User: What surface does this nanobody cover on its target, a bacterial nuclear transport factor 2 family protein?

Target: MKADIRELQQAFDHAELHADTNRLNALLADDFMSIGERGYLLDKRQWIDRHADFAYLSLTTTELDVRRYDRAAIVRCVQRSRATWRGEVMTLTVRLSQVWTELPDGWRLAGIQFSSLDPV

Starting nanobody: QVQLQESGGGLVQPGGSLRLSCAASGDILILSAMGWYRQSPGKQRELVATILNFPPPAHVYSVKGRFTISRENAKNAWYLQMNSLKPEDTGVYYCHAKRIGGPDSWGQGTQVTVSS

Co-folded model of the target and the binder:
Amino acid sequence: MKADIRELQQAFDHAELHADTNRLNALLADDFMSIGERGYLLDKRQWIDRHADFAYLSLTTTELDVRRYDRAAIVRCVQRSRATWRGEVMTLTVRLSQVWTELPDGWRLAGIQFSSLDPV
Amino acid sequence: QVQLQESGGGLVQPGGSLRLSCAASGDILILSAMGWYRQSPGKQRELVATILNFPPPAHVYSVKGRFTISRENAKNAWYLQMNSLKPEDTGVYYCHAKRIGGPDSWGQGTQVTVSS
Repeated sequence: MKADIRELQQAFDHAELHADTNRLNALLADDFMSIGERGYLLDKRQWIDRHADFAYLSLTTTELDVRRYDRAAIVRCVQRSRATWRGEVMTLTVRLSQVWTELPDGWRLAGIQFSSLDPV
Repeated sequence: QVQLQESGGGLVQPGGSLRLSCAASGDILILSAMGWYRQSPGKQRELVATILNFPPPAHVYSVKGRFTISRENAKNAWYLQMNSLKPEDTGVYYCHAKRIGGPDSWGQGTQVTVSS
């Protein structure tokens, strides 16, 4: 059965919205890396642990595009969210890409990169 | 093991300006938050401004519109520009840093006194 990358992306968003660290641990590749809009890197453990201080209040994904390349897929989308950091509320609008790859034990998110769409 | 040193505090008249500086050293490669807190007499330490490097996107946040935080990566430093100062802004200002999974790191504090 082919994996439905749209369902994987939705599961990732749901896990992020609810700070579901067990589900995130299952969805992320062991060597997952993220790139923030200013070039800072987080690895898998750091990405999951950021939920200690950071939480989404709402998360809306639009302009979802999925491109499949054999055992890899690239997801691009726009996300608008409300989030908190230590109780202070912020609104975020980003364009992002995700790299999903098929490993022996299933599909995993290997990388994510963000670019802000907020006004300067 | 992040070491932080504040500078730039002092006595200023109402309506004046100050620029606080924080120099960071030690294990600073992956700071997820870099910011400023303050503690007024009889009150708890409160957030003033912070730069976040990990929430997508990285975010510059300031609680008061009269205060602006900025960053100078080449010097491993960040700054708090405080304008239109009022007596209520009097307090000890602490620079703050944090790594994901690590403890908060604090400077020793710099006194800001706003009085006529």

Model: It covers hydrophobic strand residues of the target, including Tyr40, Trp85, Met90 and Leu92, along with part of a helix and charged loop residues such as Glu37, Arg38 and Arg86. All structures and binding outcomes here are computed, not measured. Numbering is sequential along each chain, with no antibody scheme.

User: What does A58N do in the binder's CDR2?

Model: Predicted binding is sharply reduced. Ala58 rests against the target's Glu37 and Arg38, where a larger, polar asparagine may fit poorly. The mutant has no reliable pose to confirm this.

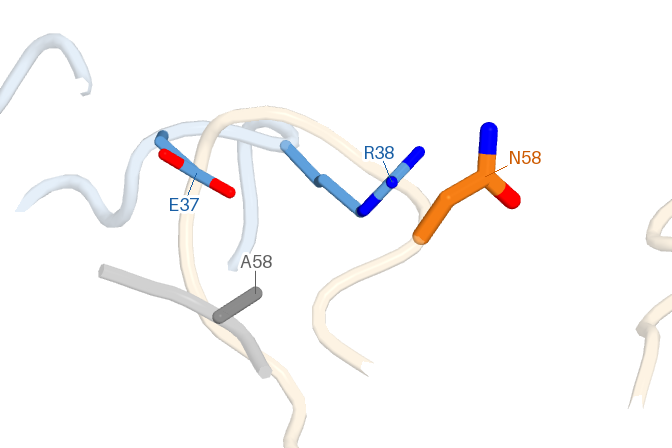
A58N is overlaid on the earlier pose, with the old side chain gray, the new one orange, and target Glu37 and Arg38 blue. In every panel, a dashed line is a polar contact in that particular model; a bond that most other predictions lack is treated as absent in the text.

User: And L52M/F54W/P56W?

Model: The calculation strongly disfavors it. Originally, binder Leu52 and Phe54 both touch target Trp85, while binder Pro56 meets target Phe114. Two tryptophans may crowd this region, but the mutant's placement is uncertain and no single swap can be blamed.

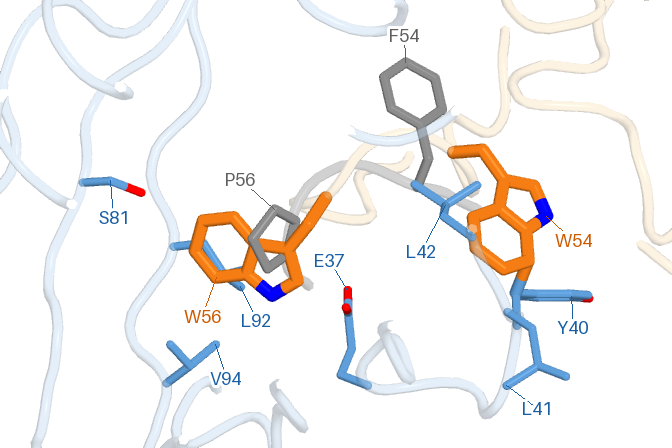
P56W and F54W are shown with target Tyr40, Leu42, Leu92 and Val94.

User: What about I100M in CDR3?

Model: Predicted affinity falls steeply. Ile100 lies against the target's Leu42, Gln46, Asp49 and Arg50. Its branched shape may fit there better than flexible methionine, which yields no dependable pose.

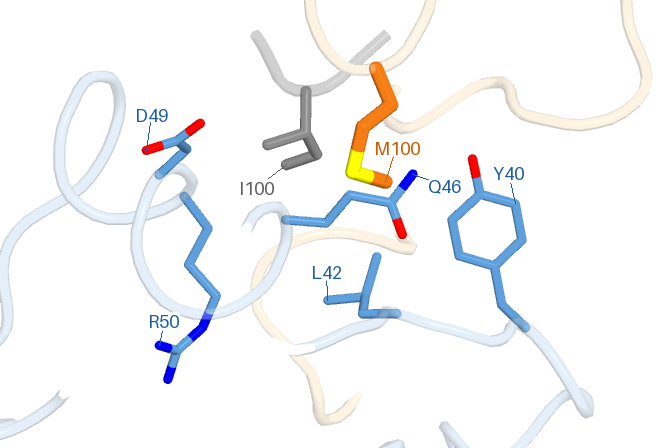
I100M appears with target Leu42, Gln46, Asp49 and Arg50.

User: How does P57I fare?

Model: Predicted binding is greatly improved, making this the best design so far. Pro57 touches the target's Glu37, Leu92 and Val94, whereas Ile57 reaches the target's Phe54, Met90 and Leu92. This more hydrophobic setting plausibly suits isoleucine, outweighing lost hydrogen bonds to target Arg86 and Tyr40.

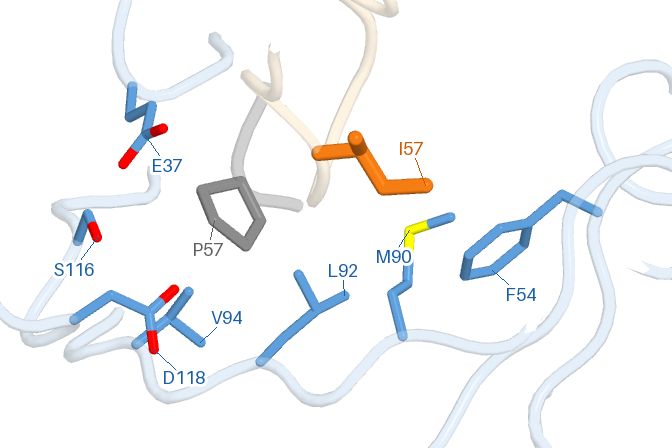
P57I is shown with target Glu37, Phe54, Met90 and Leu92.

User: With Ile57 kept, what does H96I do?

Model: It is heavily disfavored by the calculation. His96 in CDR3 hydrogen-bonds to target Arg86. Isoleucine's side chain cannot do so and finds no lasting contact, which probably explains the loss.

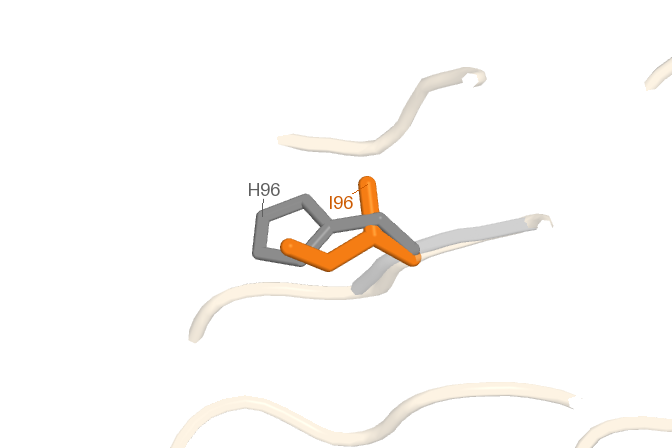
H96I is shown with the old binder laid onto the new pose.

User: And N53Q/I57T/A58K?

Model: Predicted affinity falls a long way. The swaps alter residues touching the target's Tyr40, its Met90 patch and its Glu37 loop, and no trustworthy pose emerges. Polar threonine may undo the packing of binder Ile57, though its effect is not isolated.

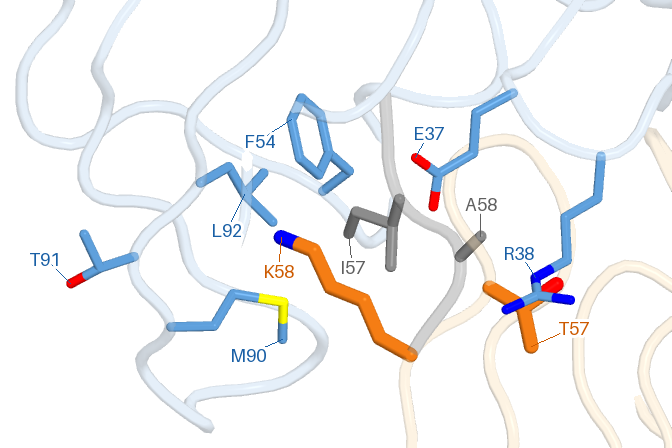
I57T and A58K are overlaid on the earlier pose with target Glu37, Arg38, Met90 and Leu92.

User: What happens with D104W?

Model: Predicted binding is much reduced. Asp104 in CDR3 forms a salt bridge with target Arg86. Tryptophan leans on target Trp85 and Arg86 instead, apparently a poor substitute for the charge pair.

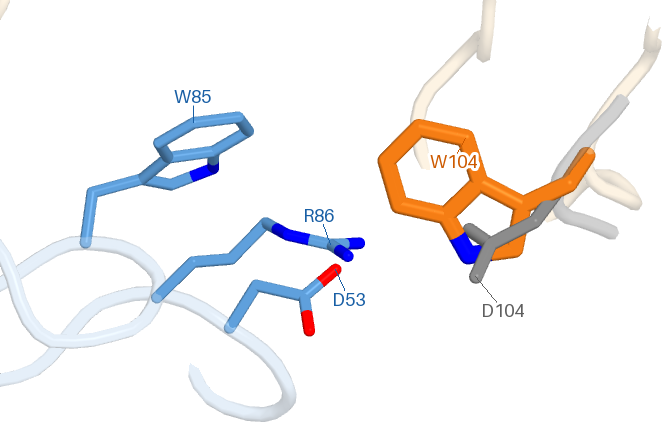
D104W appears with target Asp53, Trp85 and Arg86.

User: What about I30Y/P56L/A58K?

Model: The calculation strongly disfavors this mutant. Beforehand, the backbone of Ile30 in CDR1 bonds to target Tyr40, and binder Pro56 nestles among the target's Phe54, Tyr56, Leu92 and Phe114. The mutant cannot be placed reliably, so contacts leave the cause open.

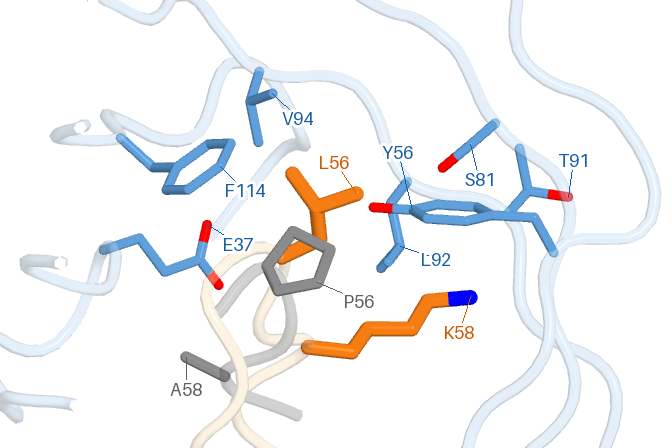
P56L and A58K are shown with target Glu37, Tyr56, Leu92 and Phe114.

User: And I30Y/P55I/P56L?

Model: Predicted affinity rises, and this becomes the best design so far. Tyr30 keeps the backbone bond to target Tyr40. Position 55 trades a backbone bond to target Arg50 for one to target Glu37, with its isoleucine against target Phe54 and Phe114. Leu56 now meets the target's Glu37, Leu92, Val94 and Ser116.

Binder Ile57 shifts onto target Arg38 and bonds through its backbone to target Glu37, while binder Tyr37 regains its bond to target Arg86. Removing two prolines may let CDR2 settle differently, but the swaps share the credit.

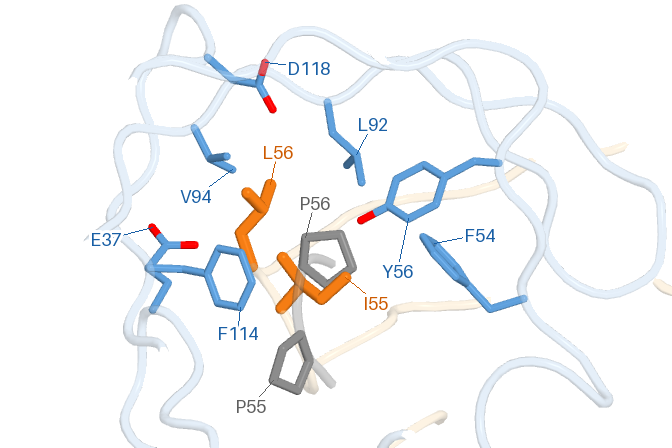
P55I and P56L appear with target Glu37, Phe54, Leu92 and Phe114.

User: Building on that, what does N53Q/A58K/K98N do?

Model: It is favored by the calculation, so all three swaps join the best design so far. Gln53 firms up a glancing contact with target Tyr40. Where Ala58 only grazes the target, Lys58 lies along target Met90, bonds to the backbone of target Thr91 and forms a salt bridge with target Asp118. Asn98 removes a positive charge near target Arg86, possibly easing repulsion. A58K also appears in two disfavored mutants, so its value may depend on the rearranged loop.

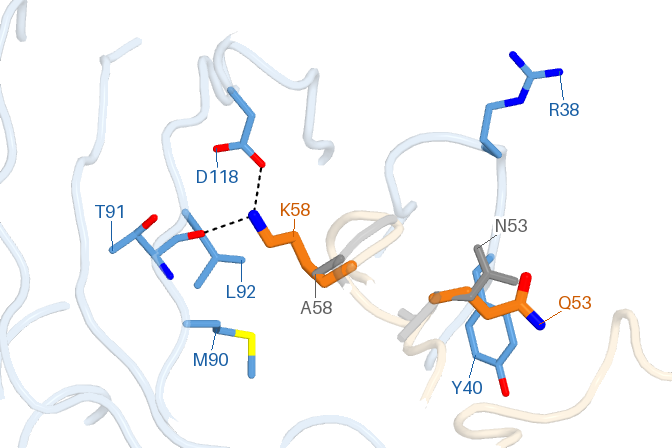
A58K and N53Q are shown with target Tyr40, Met90, Thr91 and Asp118.

User: How does K58I fare?

Model: Predicted binding is sharply reduced. Isoleucine touches target Trp85 and Met90 but gives up lysine's hydrogen bond and salt bridge, and bonds to target Tyr40 and Arg86 vanish elsewhere. This suggests that lysine's charged tip matters here.

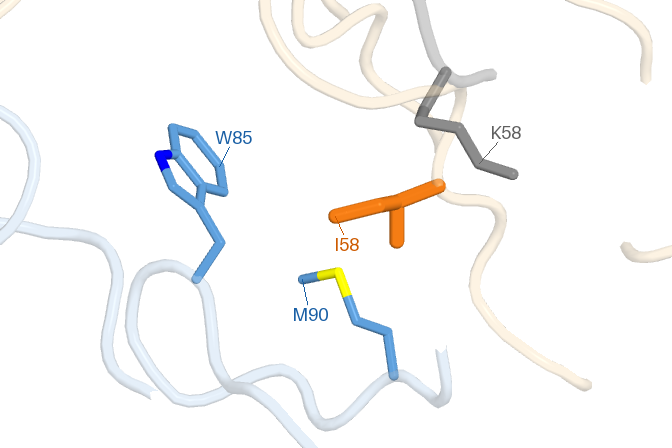
K58I appears with target Trp85 and Met90, the old binder laid onto the new pose.

User: What about L31G in CDR1?

Model: Predicted affinity falls steeply. Both residues merely brush target Tyr40, so contacts do not explain it. Glycine may loosen the loop.

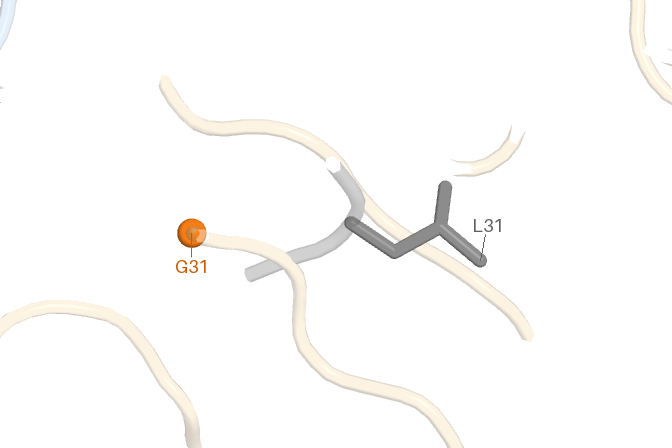
L31G is shown with the old binder laid onto the new pose.

User: And T50R/F54Y/I55P?

Model: It is strongly disfavored by the calculation. Binder Thr50 and Phe54 sit against target Trp85, where larger, more polar groups may fit badly. Proline could also disturb the backbone pairing with target Glu37. Without a credible pose, these remain guesses.

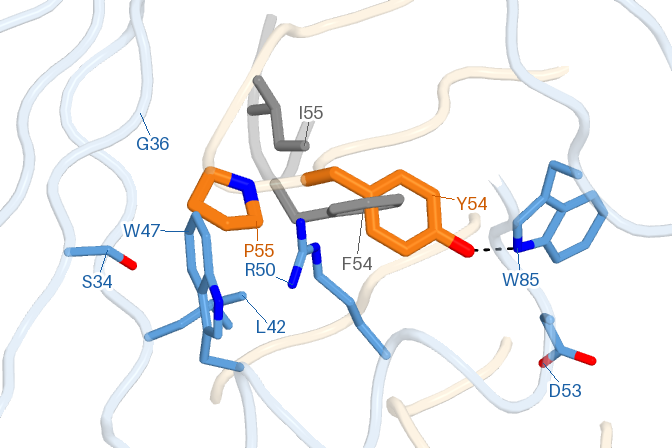
I55P and F54Y appear with target Leu42, Trp47, Arg50 and Trp85.

User: What does L52E/I55Y/I57Q do?

Model: Predicted binding is greatly reduced. Three aliphatic residues become more polar, including Leu52, which covers target Trp85 and Met90. Burying a charge there is probably costly, though the new contacts are uncertain.

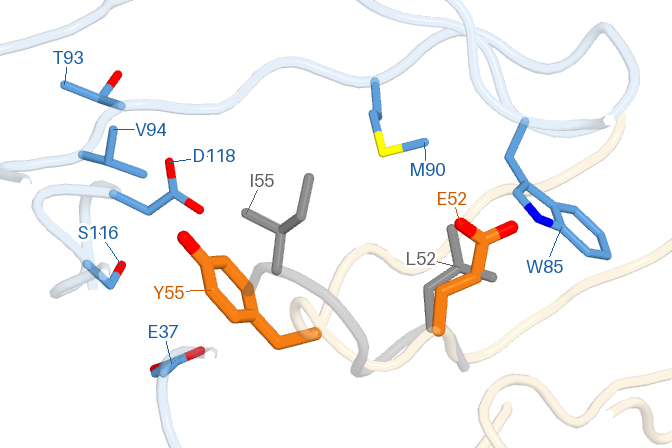
I55Y and L52E are overlaid on the earlier pose with target Glu37, Trp85 and Met90.

User: How about L56E/I57L/N98L?

Model: Predicted affinity falls markedly. Glu56 bonds to target Ser116 but abandons target Leu92 and Val94 and brings a like charge near target Glu37. Both CDR2 backbone bonds to that glutamate disappear, and Leu98 makes only faint contact. Repulsion is a plausible cause, but it is not isolated.

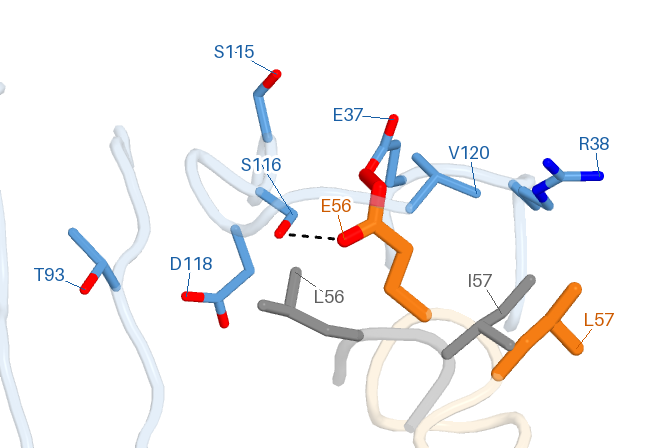
L56E and I57L are shown with target Glu37, Arg38 and Ser116.

User: And Y30V/S32W/Q53E?

Model: The calculation disfavors it by a wide margin. All three original residues engage target Tyr40, two through backbone bonds. Added bulk and charge may disrupt that cluster, but no reliable pose shows how.

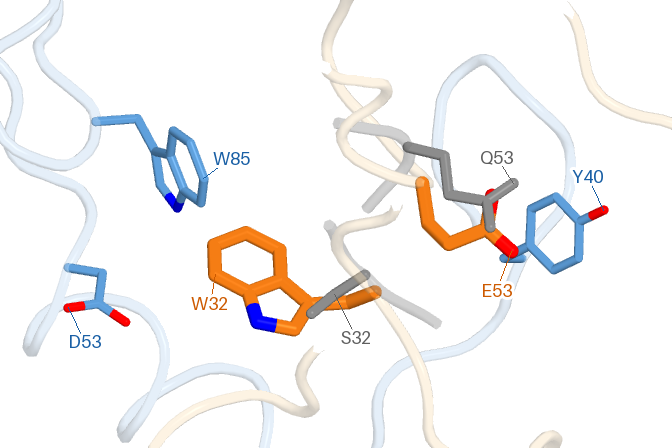
Q53E and S32W appear with target Tyr40, Asp53 and Trp85.

User: What happens with L56Y?

Model: Predicted binding is much reduced. Tyrosine keeps leucine's partners and adds hydrogen bonds to the target's Asp118 and Thr93 backbone. However, binder Ile57 loses its backbone bond to target Glu37, and binder Arg71 approaches the like-charged target Arg38. The larger ring may gain contacts at the expense of the surrounding fit.

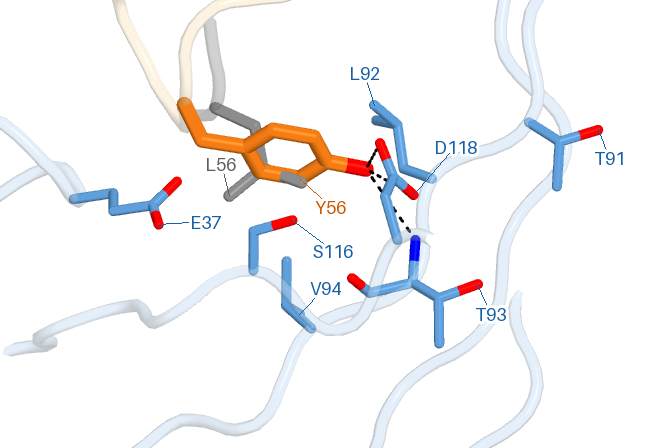
L56Y is shown with target Glu37, Leu92, Thr93 and Asp118.

User: Which design is best overall, and what does this target want?

Model: The best carries I30Y/N53Q/P55I/P56L/P57I/A58K/K98N, with a confidently modelled interface and predicted binding far above the start.

Final nanobody: QVQLQESGGGLVQPGGSLRLSCAASGDILYLSAMGWYRQSPGKQRELVATILQFILIKHVYSVKGRFTISRENAKNAWYLQMNSLKPEDTGVYYCHANRIGGPDSWGQGTQVTVSS

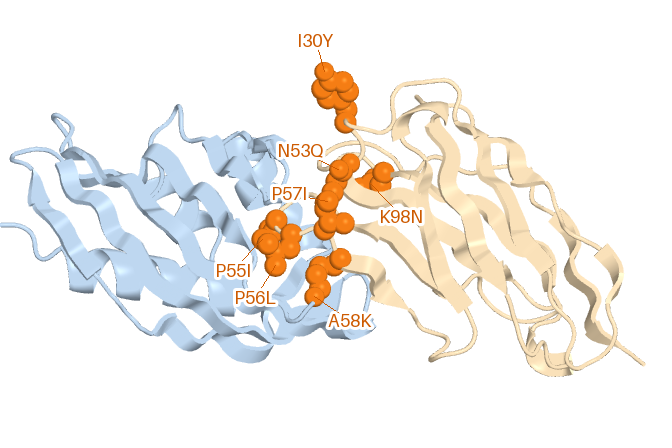
The whole complex shows the target in pale blue, the binder in pale orange and the changed side chains as orange spheres.

The predictions favor a hydrophobic CDR2, with binder Leu52 and Phe54 on target Trp85. They favor aliphatic residues at binder positions 55 to 57, covering target Leu92, Val94 and Phe114 while their backbone bonds to target Glu37. Around this core, they favor binder Lys58 paired with target Asp118, binder Asp104 paired with target Arg86, and branched binder Ile100 against the target helix. The binder's Tyr30, Ser32 and Gln53 hold target Tyr40, and binder Leu31 and His96 appear worth keeping.

The predictions argue against replacing charge pairs with hydrophobic contacts or putting tyrosine at binder position 56. Less certainly, since those swaps come in groups, they also discourage acidic residues and extra bulk in the CDR2 core.